The binder covers a largely nonpolar surface on a helix-turn-helix transcriptional regulator, formed mainly by two helical stretches and edged with polar side chains. The binder, an 83-residue miniprotein, meets it with its second and third helices. All structures and binding effects here are computed rather than measured, and may be mistaken.

Target sequence: MAVVAGGVVDHDARFQRAIELIGKRWTGAVVKALMSKPARFNQLLAGIPGISDRVLTERLRELETEGLVERLVDPGPPVRVSYRLTARGRAVQPILFAMHGLGRQLTPAASAQASRTLTGPLVP

Starting binder: SKSKKELKKALKNFKKLLKEVAGNESENVEFSVEFMVEVFKKIEPSEEFLEFLAEQLFELYKVKDKKKKKELFKSLKELAKAV

Predicted structure:
């Protein structure tokens, strides 16, 4: 919820970062992989063809920072780490998929419009 | 050239309908709708984009009733127009 004095600016800046994140390459694939159940890092890495360890690490950190994914730690031995969508992460999935044409095909024009408008230069 | 009153009404109607299908997750509807509004401010979504967005909402919240789908899609279009 936005705070009237000064807080509105902070709230808008946070939403701006989240919008930029969902426009980045691989964000949609990571969220898609987490839709059905929590997953460990190596499960995500294996389940998203072409993603690198470095990019997956970065996307998970960004998604966690924006409150869309949470990191779950089961203190063993051995310690086990997994990731899952937060309730907020699930709630934004529809707009994220619409922007990237995930789930169902958009016409090329509609997909190009969404990509050009929401992100500047595409991030490979 | 949209009025603040039109936006307020469109937001209220869309949030109400989305909360009805979201059930226990109605708290997250507020965040989701705010996010959609910020996206719509940056683009002029086509009807095809809005149709696809609506389909993703139907899948997420398991909306099966054709009348409810129609109402929700109509309210989504009104929100996008008002933004």
């Amino acid at each position: 919820m936005a705070v009237v004095a000064g807080g509105v600016v902070d709230h808008d800046a946070r939403f701006q970062r989240a919008i930029e994140l969902i426009g980045k390459r691989w964000t949609g694939a990571v969220v898609k992989a987490l839709m059905s159940k929590p997953a460990r890092f190596n499960q995500l890495l294996a389940g998203i063809p072409g993603i690198s360890d470095r990019v997956l690490t970065e996307r998970l950190r960004e998604l966690e920072t924006e409150g869309l994914v949470e990191r779950l730690v089961d203190p063993g031995p051995p310690v086990r780490v997994s990731y899952r969508l937060t309730a907020r992460g699930r709630a934004v999935q529809p707009i994220l998929f619409a922007m990237h044409g995930l789930g169902r095909q958009l016409t090329p024009a509609a997909s190009a419009q969404a990509s050009r408008t929401l992100t500047g230069p595409l991030v490979p | 050239s949209k009025s603040k009153k039109e936006l307020k009404k469109a937001l209220k109607n869309f949030k109400k309908l989305l909360k009805e299908v979201a059930g226990n997750e109605s708290e997250n509807v507020e965040f989701s709708v705010e996010f959609m509004v910020e996206v719509f401010k940056k683009i002029e979504p086509s009807e095809e984009f809005l149709e696809f967005l609506a389909e993703q909402l139907f899948e997420l919240y398991k909306v099966k009733d054709k009348k409810k789908k129609k109402e929700l899609f109509k309210s989504l279009k009104e929100l996008a127009k008002a933004v």

Every replacement is in the binder. Each mutant is built on and compared with the baseline, the best design so far, beginning with the starting binder.

## Mutant 1

Does Ser32Asp/Leu60Ala hurt or help binding to the target?

Prediction: It hurts. In helix 2, Ser32 hydrogen-bonds to the backbone of target Ala91, while Asp32 forms a salt bridge with target Arg88. In helix 3, Ala60 loses leucine's contacts with target Arg90 and Pro94. The binder shifts, and its Phe31 leaves target Phe15, Leu68 and Arg88 for Pro94 and Ile95. The lost packing may outweigh the new charge pair.

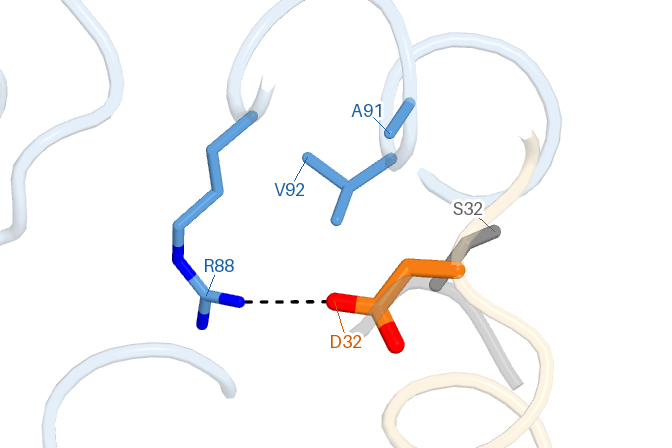
Ser32Asp beside target Arg88, Ala91 and Val92, with the old side chain gray, the new one orange and target residues blue. Each close-up shows one of several predicted models, with close polar atoms joined by dashes; a bond that most other predictions lack is treated as absent in the text.

## Mutant 2

What does Ile43Val/Glu44Ala mean for binding?

Prediction: Binding is essentially unaltered. Both positions lie in the loop after helix 2. Neither isoleucine nor valine at 43 touches the target steadily. Ala44 lacks the backbone hydrogen bond that Glu44 makes to target Gln113, suggesting that this bond contributes little.

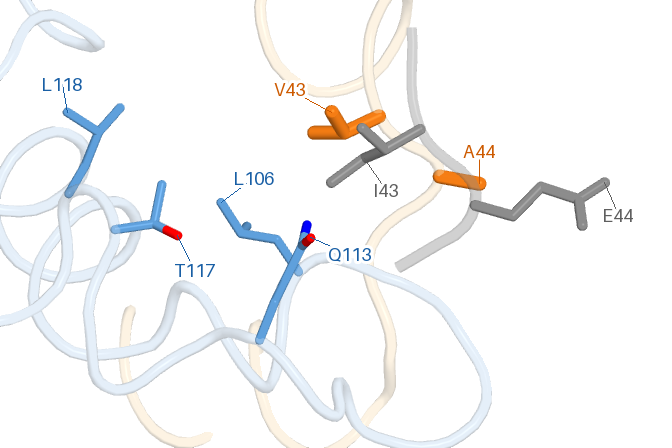
Ile43Val/Glu44Ala with target Leu106, Gln113, Thr117 and Leu118.

## Mutant 3

Should I expect Ser32Ala/Glu44Asp to boost binding?

Prediction: No, expect little change. Ala32 has no hydroxyl to bond with the backbone of target Ala91, but still rests against that residue. Asp44 loses the link to target Gln113. Both hydrogen bonds appear dispensable.

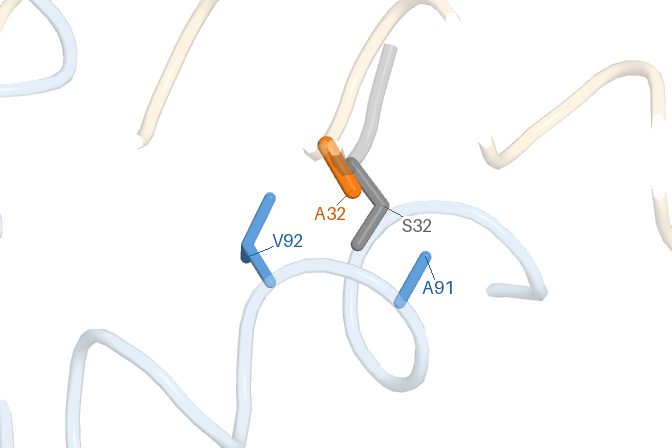
Ser32Ala with target Ala91 and Val92.

## Mutant 4

Does Phe52Trp/Leu53Lys strengthen the binder's hold on the target?

Prediction: No, binding gets much weaker, and no reliable bound arrangement emerges. In the baseline's helix 3, Phe52 lies against target Phe97 and Ala98, and Leu53 against target Pro94, Ile95 and Ala98. Burying a charged lysine on this nonpolar patch is probably costly, although the bulkier tryptophan may also fit poorly.

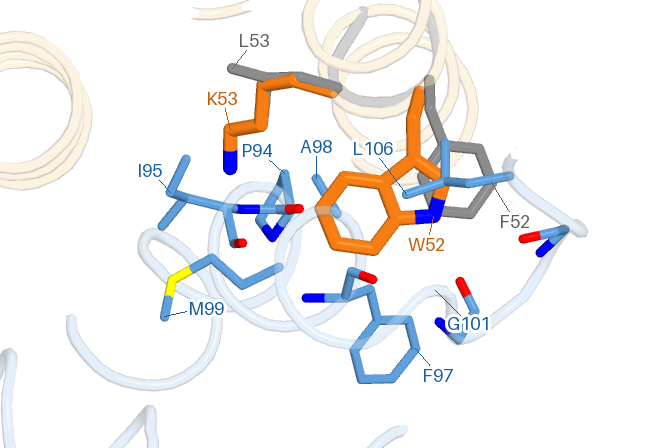
Phe52Trp/Leu53Lys laid onto the baseline's pose, near target Pro94, Ile95, Phe97 and Ala98.

## Mutant 5

If Lys42Arg/Glu59Lys were the only difference from the baseline, would binding remain the same?

Prediction: Yes, about the same. At the end of helix 2, arginine does what lysine does: its polar tip hydrogen-bonds to target Gln16 while it leans on target Ile19. Position 59, in helix 3, makes no lasting target contact with either charge.

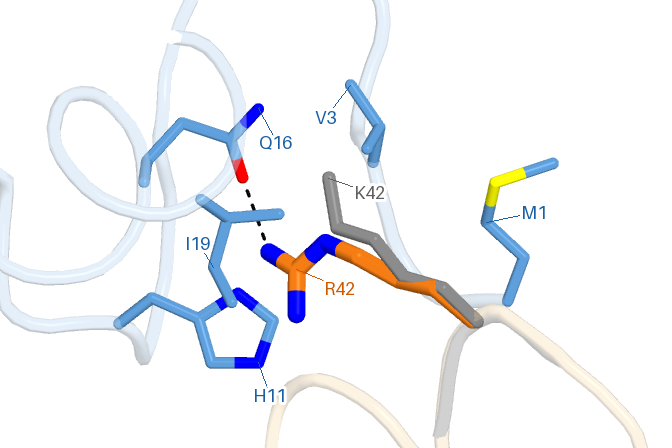
Lys42Arg near target Gln16 and Ile19, with the old binder laid onto the new pose.

## Mutant 6

Is Phe31His/Leu60Ala a help or a hindrance to binding?

Prediction: It is a severe hindrance, leaving the binder's placement uncertain. The baseline's Phe31, in helix 2, nestles among target Phe15, Leu68, Arg88 and Val92. The smaller, more polar histidine probably suits this site less well, while Ala60 removes the side chain that reaches target Arg90 and Pro94. Either loss could matter.

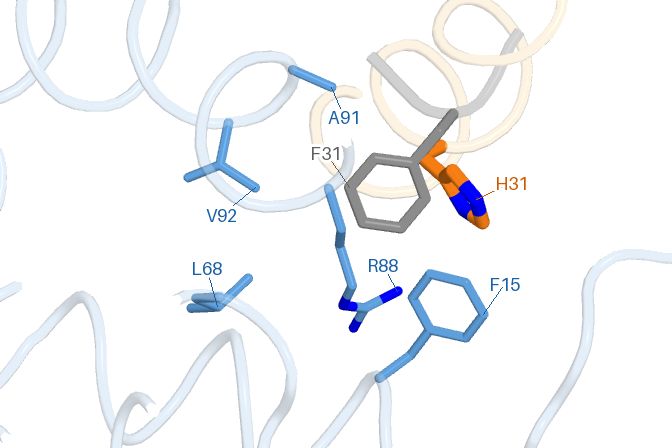
Phe31His with target Phe15, Leu68, Arg88 and Val92.

## Mutant 7

How would you sum up the effect of Phe31Tyr/Phe49Tyr on binding?

Prediction: Binding is about unaltered. Tyr31 loses target Leu68 but keeps Phe15, Arg88 and Val92. In helix 3, Tyr49 keeps target Ala98 and Met99, trading Ile95 for Ala114. Retaining the six-membered rings seems to preserve enough packing to accommodate the added hydroxyls.

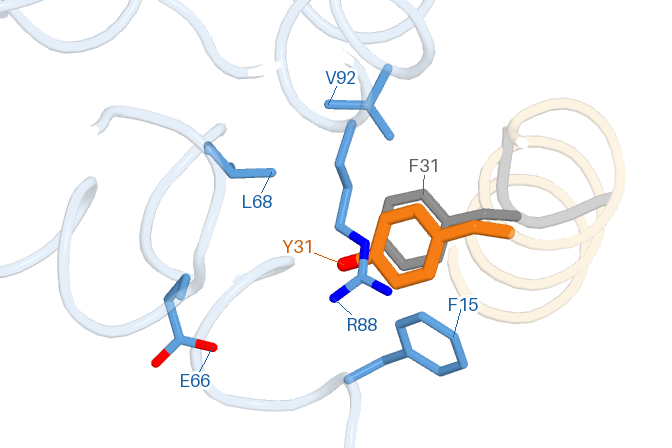
Phe31Tyr with target Phe15, Leu68, Arg88 and Val92.

## Mutant 8

Should I expect stronger binding from Phe31Tyr/Lys42Arg?

Prediction: Yes, a boost is likely. Tyr31 again touches target Phe15, Arg88 and Val92, and Arg42 retains target Gln16 and Ile19. The pose shifts, however: binder Glu34 gains a salt bridge with target Arg14, while binder Glu38 leaves target Ile19. That adjustment may explain the gain. Each replacement has already appeared in a neutral pair, so neither earns the credit alone. Both are carried into the new baseline.

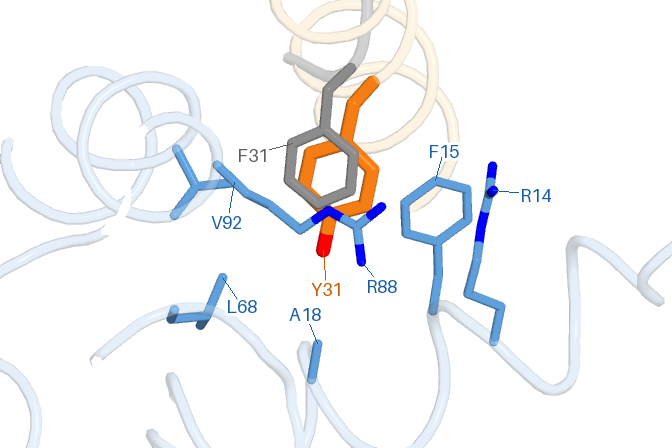
Phe31Tyr with target Arg14, Phe15, Arg88 and Val92.

## Mutant 9

Does Met36Val/Phe52Leu tighten the binder's grip?

Prediction: No, binding gets weaker. Val36, in helix 2, touches target Ile95 as methionine does. In this baseline Phe52 spans target Phe97, Ala98 and Gly101, whereas Leu52 keeps only Ala98 and picks up Leu106. Binder Phe49 also loses target Ile95. The two smaller side chains plausibly cover the nonpolar surface less well.

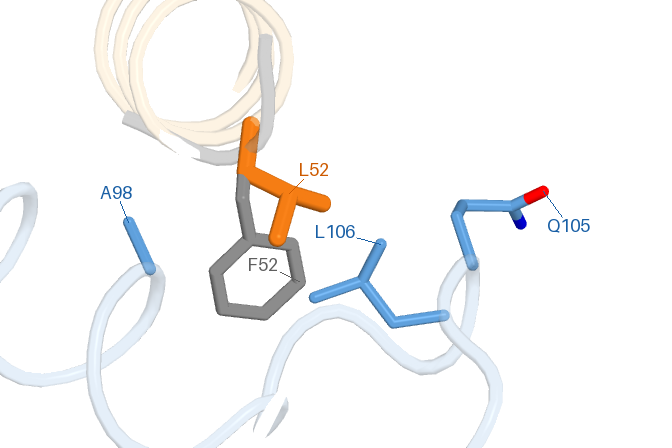
Phe52Leu near target Ala98 and Leu106, with the old binder laid onto the new pose.

## Mutant 10

With Val39Leu/Ile43Phe as the only difference from the baseline, would binding stay the same?

Prediction: No, it would increase. In helix 2, Leu39 contacts target Met99 in place of valine's partners, Ile19 and Ile95. In the loop, Ile43 only grazes target Leu106, but Phe43 settles against target Leu122. As the binder shifts, its Phe49 trades target Ile95 for Leu118, its Glu25 forms a salt bridge with target Arg90, and its Arg42 hydrogen-bonds to the backbone of target Asp12. The longer nonpolar side chains may extend the interface toward the target's C-terminal tail. Both join the baseline.

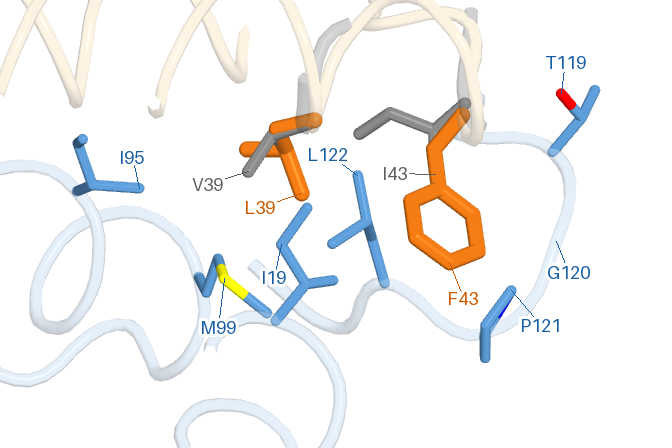
Val39Leu/Ile43Phe near target Ile19, Ile95, Met99 and Leu122, with the old binder laid onto the new pose.

## Mutant 11

Does Arg42Leu/Phe43Trp help binding or hurt it?

Prediction: It hurts. Leu42 still touches target Ile19 but cannot make arginine's hydrogen bonds to target Gln16 and Asp12. Trp43 meets target Thr117 instead of Leu122, and in the shifted pose binder Phe49 loses target Leu118. Lost polar bonds, poorer packing against the tail, or both could be responsible.

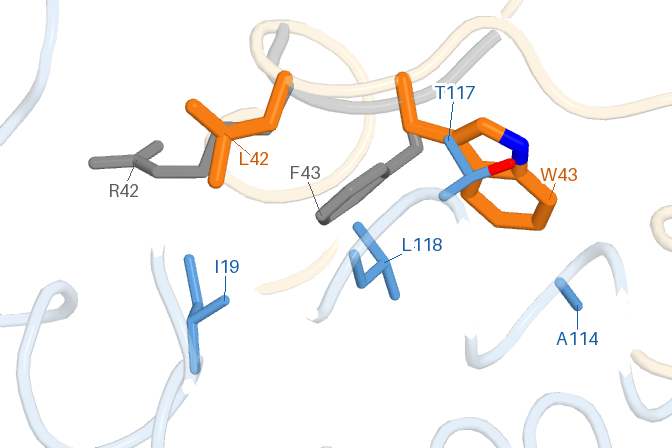
Arg42Leu/Phe43Trp near target Ile19, Thr117 and Leu118, with the old binder laid onto the new pose.

## Mutant 12

What is the binding consequence of Phe35Leu/Glu44Thr?

Prediction: Binding is roughly unaltered. Phe35, in the middle of helix 2, sits among target Phe15, Ala18, Ile19, Ile22, Val92 and Ile95. Leucine reaches all but Ala18, so an aromatic ring seems unnecessary here. Position 44 stays clear of the target. A shift in pose costs several outlying contacts, including binder Glu25's salt bridge, with little apparent penalty.

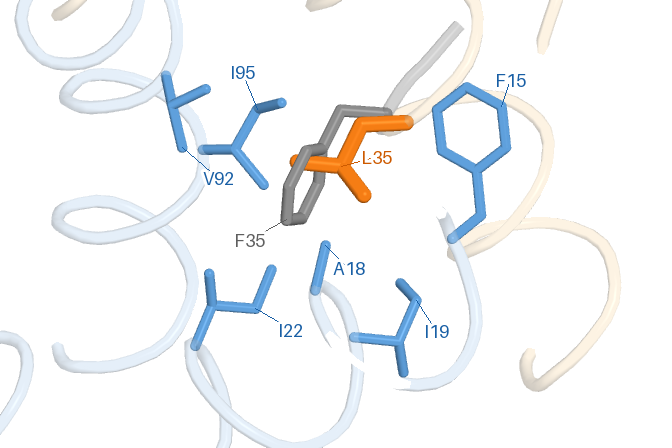
Phe35Leu with target Phe15, Ala18, Ile19, Ile22, Val92 and Ile95.

## Mutant 13

Is a boost in binding likely from Phe35Glu/Glu59Arg?

Prediction: No, expect a steep decline, with no dependable model of the complex. Glutamate would put a charge in the hydrophobic pocket that accepts phenylalanine or leucine. That is the likelier cause, since position 59 lies off the interface and has already tolerated a positive charge in Mutant 5.

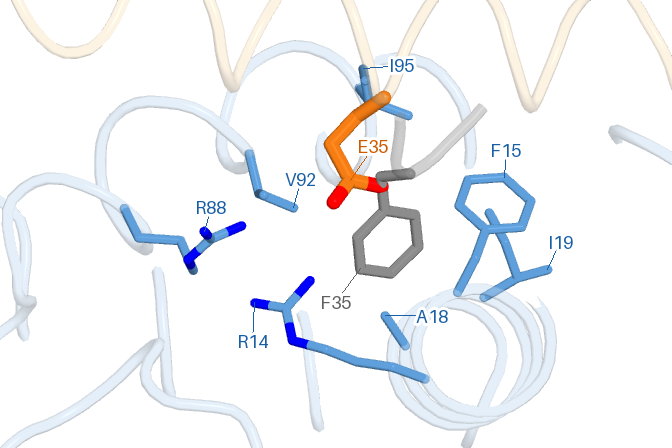
Phe35Glu with target Phe15, Ile19, Val92 and Ile95.

## Mutant 14

Does Tyr31Gln/Glu48Leu make the binder hold on more firmly?

Prediction: No, binding gets far weaker. Gln31 gives up tyrosine's contacts with target Phe15, Arg88 and Val92 and touches only Ala87. In helix 3, Leu48 reaches target Leu102, where glutamate has no regular partner. The binder moves, losing the target contacts of its Glu25, Asn28 and Glu34. As with histidine, a smaller polar residue at 31 probably anchors helix 2 poorly, though Leu48 may contribute to the shift.

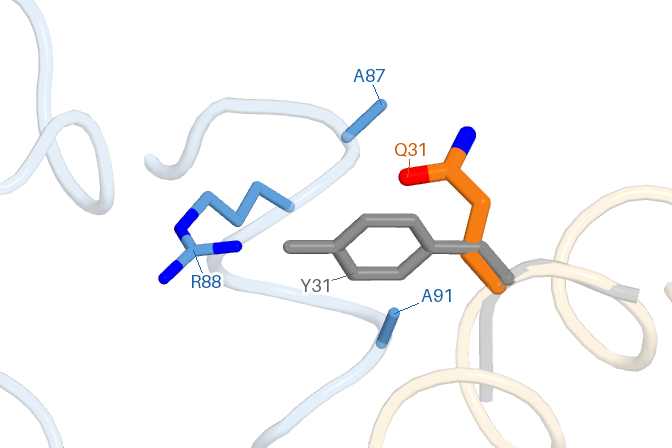
Tyr31Gln near target Ala87, Arg88 and Ala91, with the old binder laid onto the new pose.

## Mutant 15

If only Glu38Trp/Leu60Trp set the design apart from the baseline, would binding hold steady?

Prediction: No, it would decrease sharply. Glu38, in helix 2, touches target Phe15 and sits near the like-charged Asp12. Trp38 hydrogen-bonds to that aspartate and spreads over target Phe15, Gln16 and Ile19. Trp60 adds target Met35, Leu85 and Gln93 to leucine's contacts. Yet the binder shifts, and its Phe35 loses target Ala18 and Ile22. The bulky rings may pry it from its seat, although the contacts do not fully explain the drop.

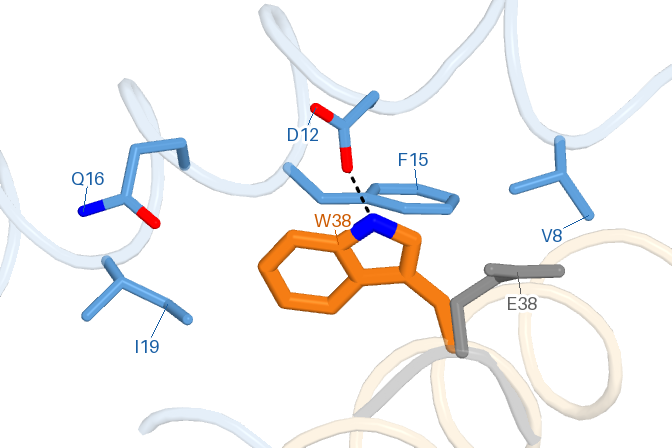
Glu38Trp near target Asp12, Phe15, Gln16 and Ile19, with the old binder laid onto the new pose.

## Mutant 16

Will Glu38Asp/Leu39Phe hurt or help binding?

Prediction: It hurts greatly. Asp38 keeps target Phe15 and hydrogen-bonds to His11. Phe39 adds target Phe15, Ile19 and Ile95 to leucine's contact with Met99. The pose shifts, and binder Arg42 loses its bond to the backbone of target Asp12. Crowding by the ring is possible, but these contacts offer no clear reason for so large a loss.

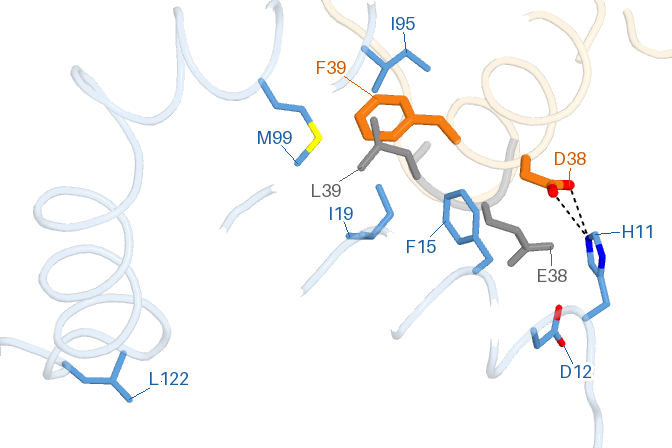
Glu38Asp/Leu39Phe with target His11, Phe15, Ile19, Ile95 and Met99.

## The best design

Mutant 10 is the overall best, carrying Phe31Tyr/Val39Leu/Lys42Arg/Ile43Phe. It is predicted to bind far better than the starting binder, with a confidently modelled interface.

Final binder: SKSKKELKKALKNFKKLLKEVAGNESENVEYSVEFMVELFKRFEPSEEFLEFLAEQLFELYKVKDKKKKKELFKSLKELAKAV

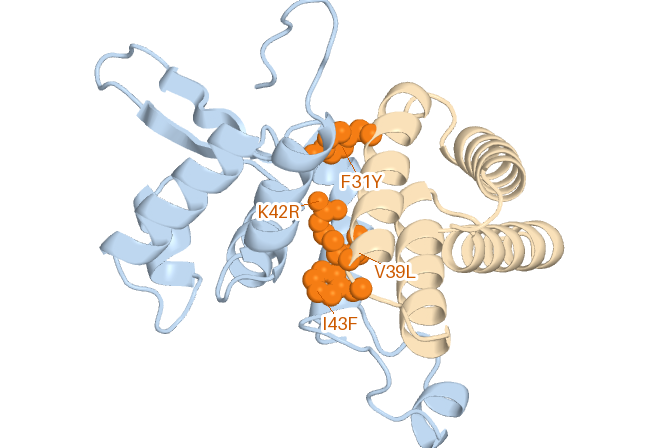
The whole final complex, with the target pale blue, the binder pale orange and the side chains that differ from the start as orange spheres.

## What this target wants

The predictions favor a nonpolar core on binder helix 2: phenylalanine or tyrosine at 31 against target Phe15, Arg88 and Val92, and phenylalanine or leucine at 35 in the neighboring pocket. On helix 3, they favor keeping Phe52, Leu53 and Leu60 along the target helix from Arg90 to Ala98, with an aromatic ring at 49.

At the edge, they favor Leu39 with Phe43, reaching target Met99 and Leu122, and a long hydrogen-bond donor such as arginine at 42, facing target Gln16. Binder positions 44 and 59 appear permissive, and 32 accepts serine or alanine.

Because the replacements come in pairs, these single-position preferences are inferences. They argue against charges at 35 or 53, smaller polar residues at 31, trimming 52 or 60, and large rings at 38, 39 or 60, where extra contacts accompany weaker predicted binding.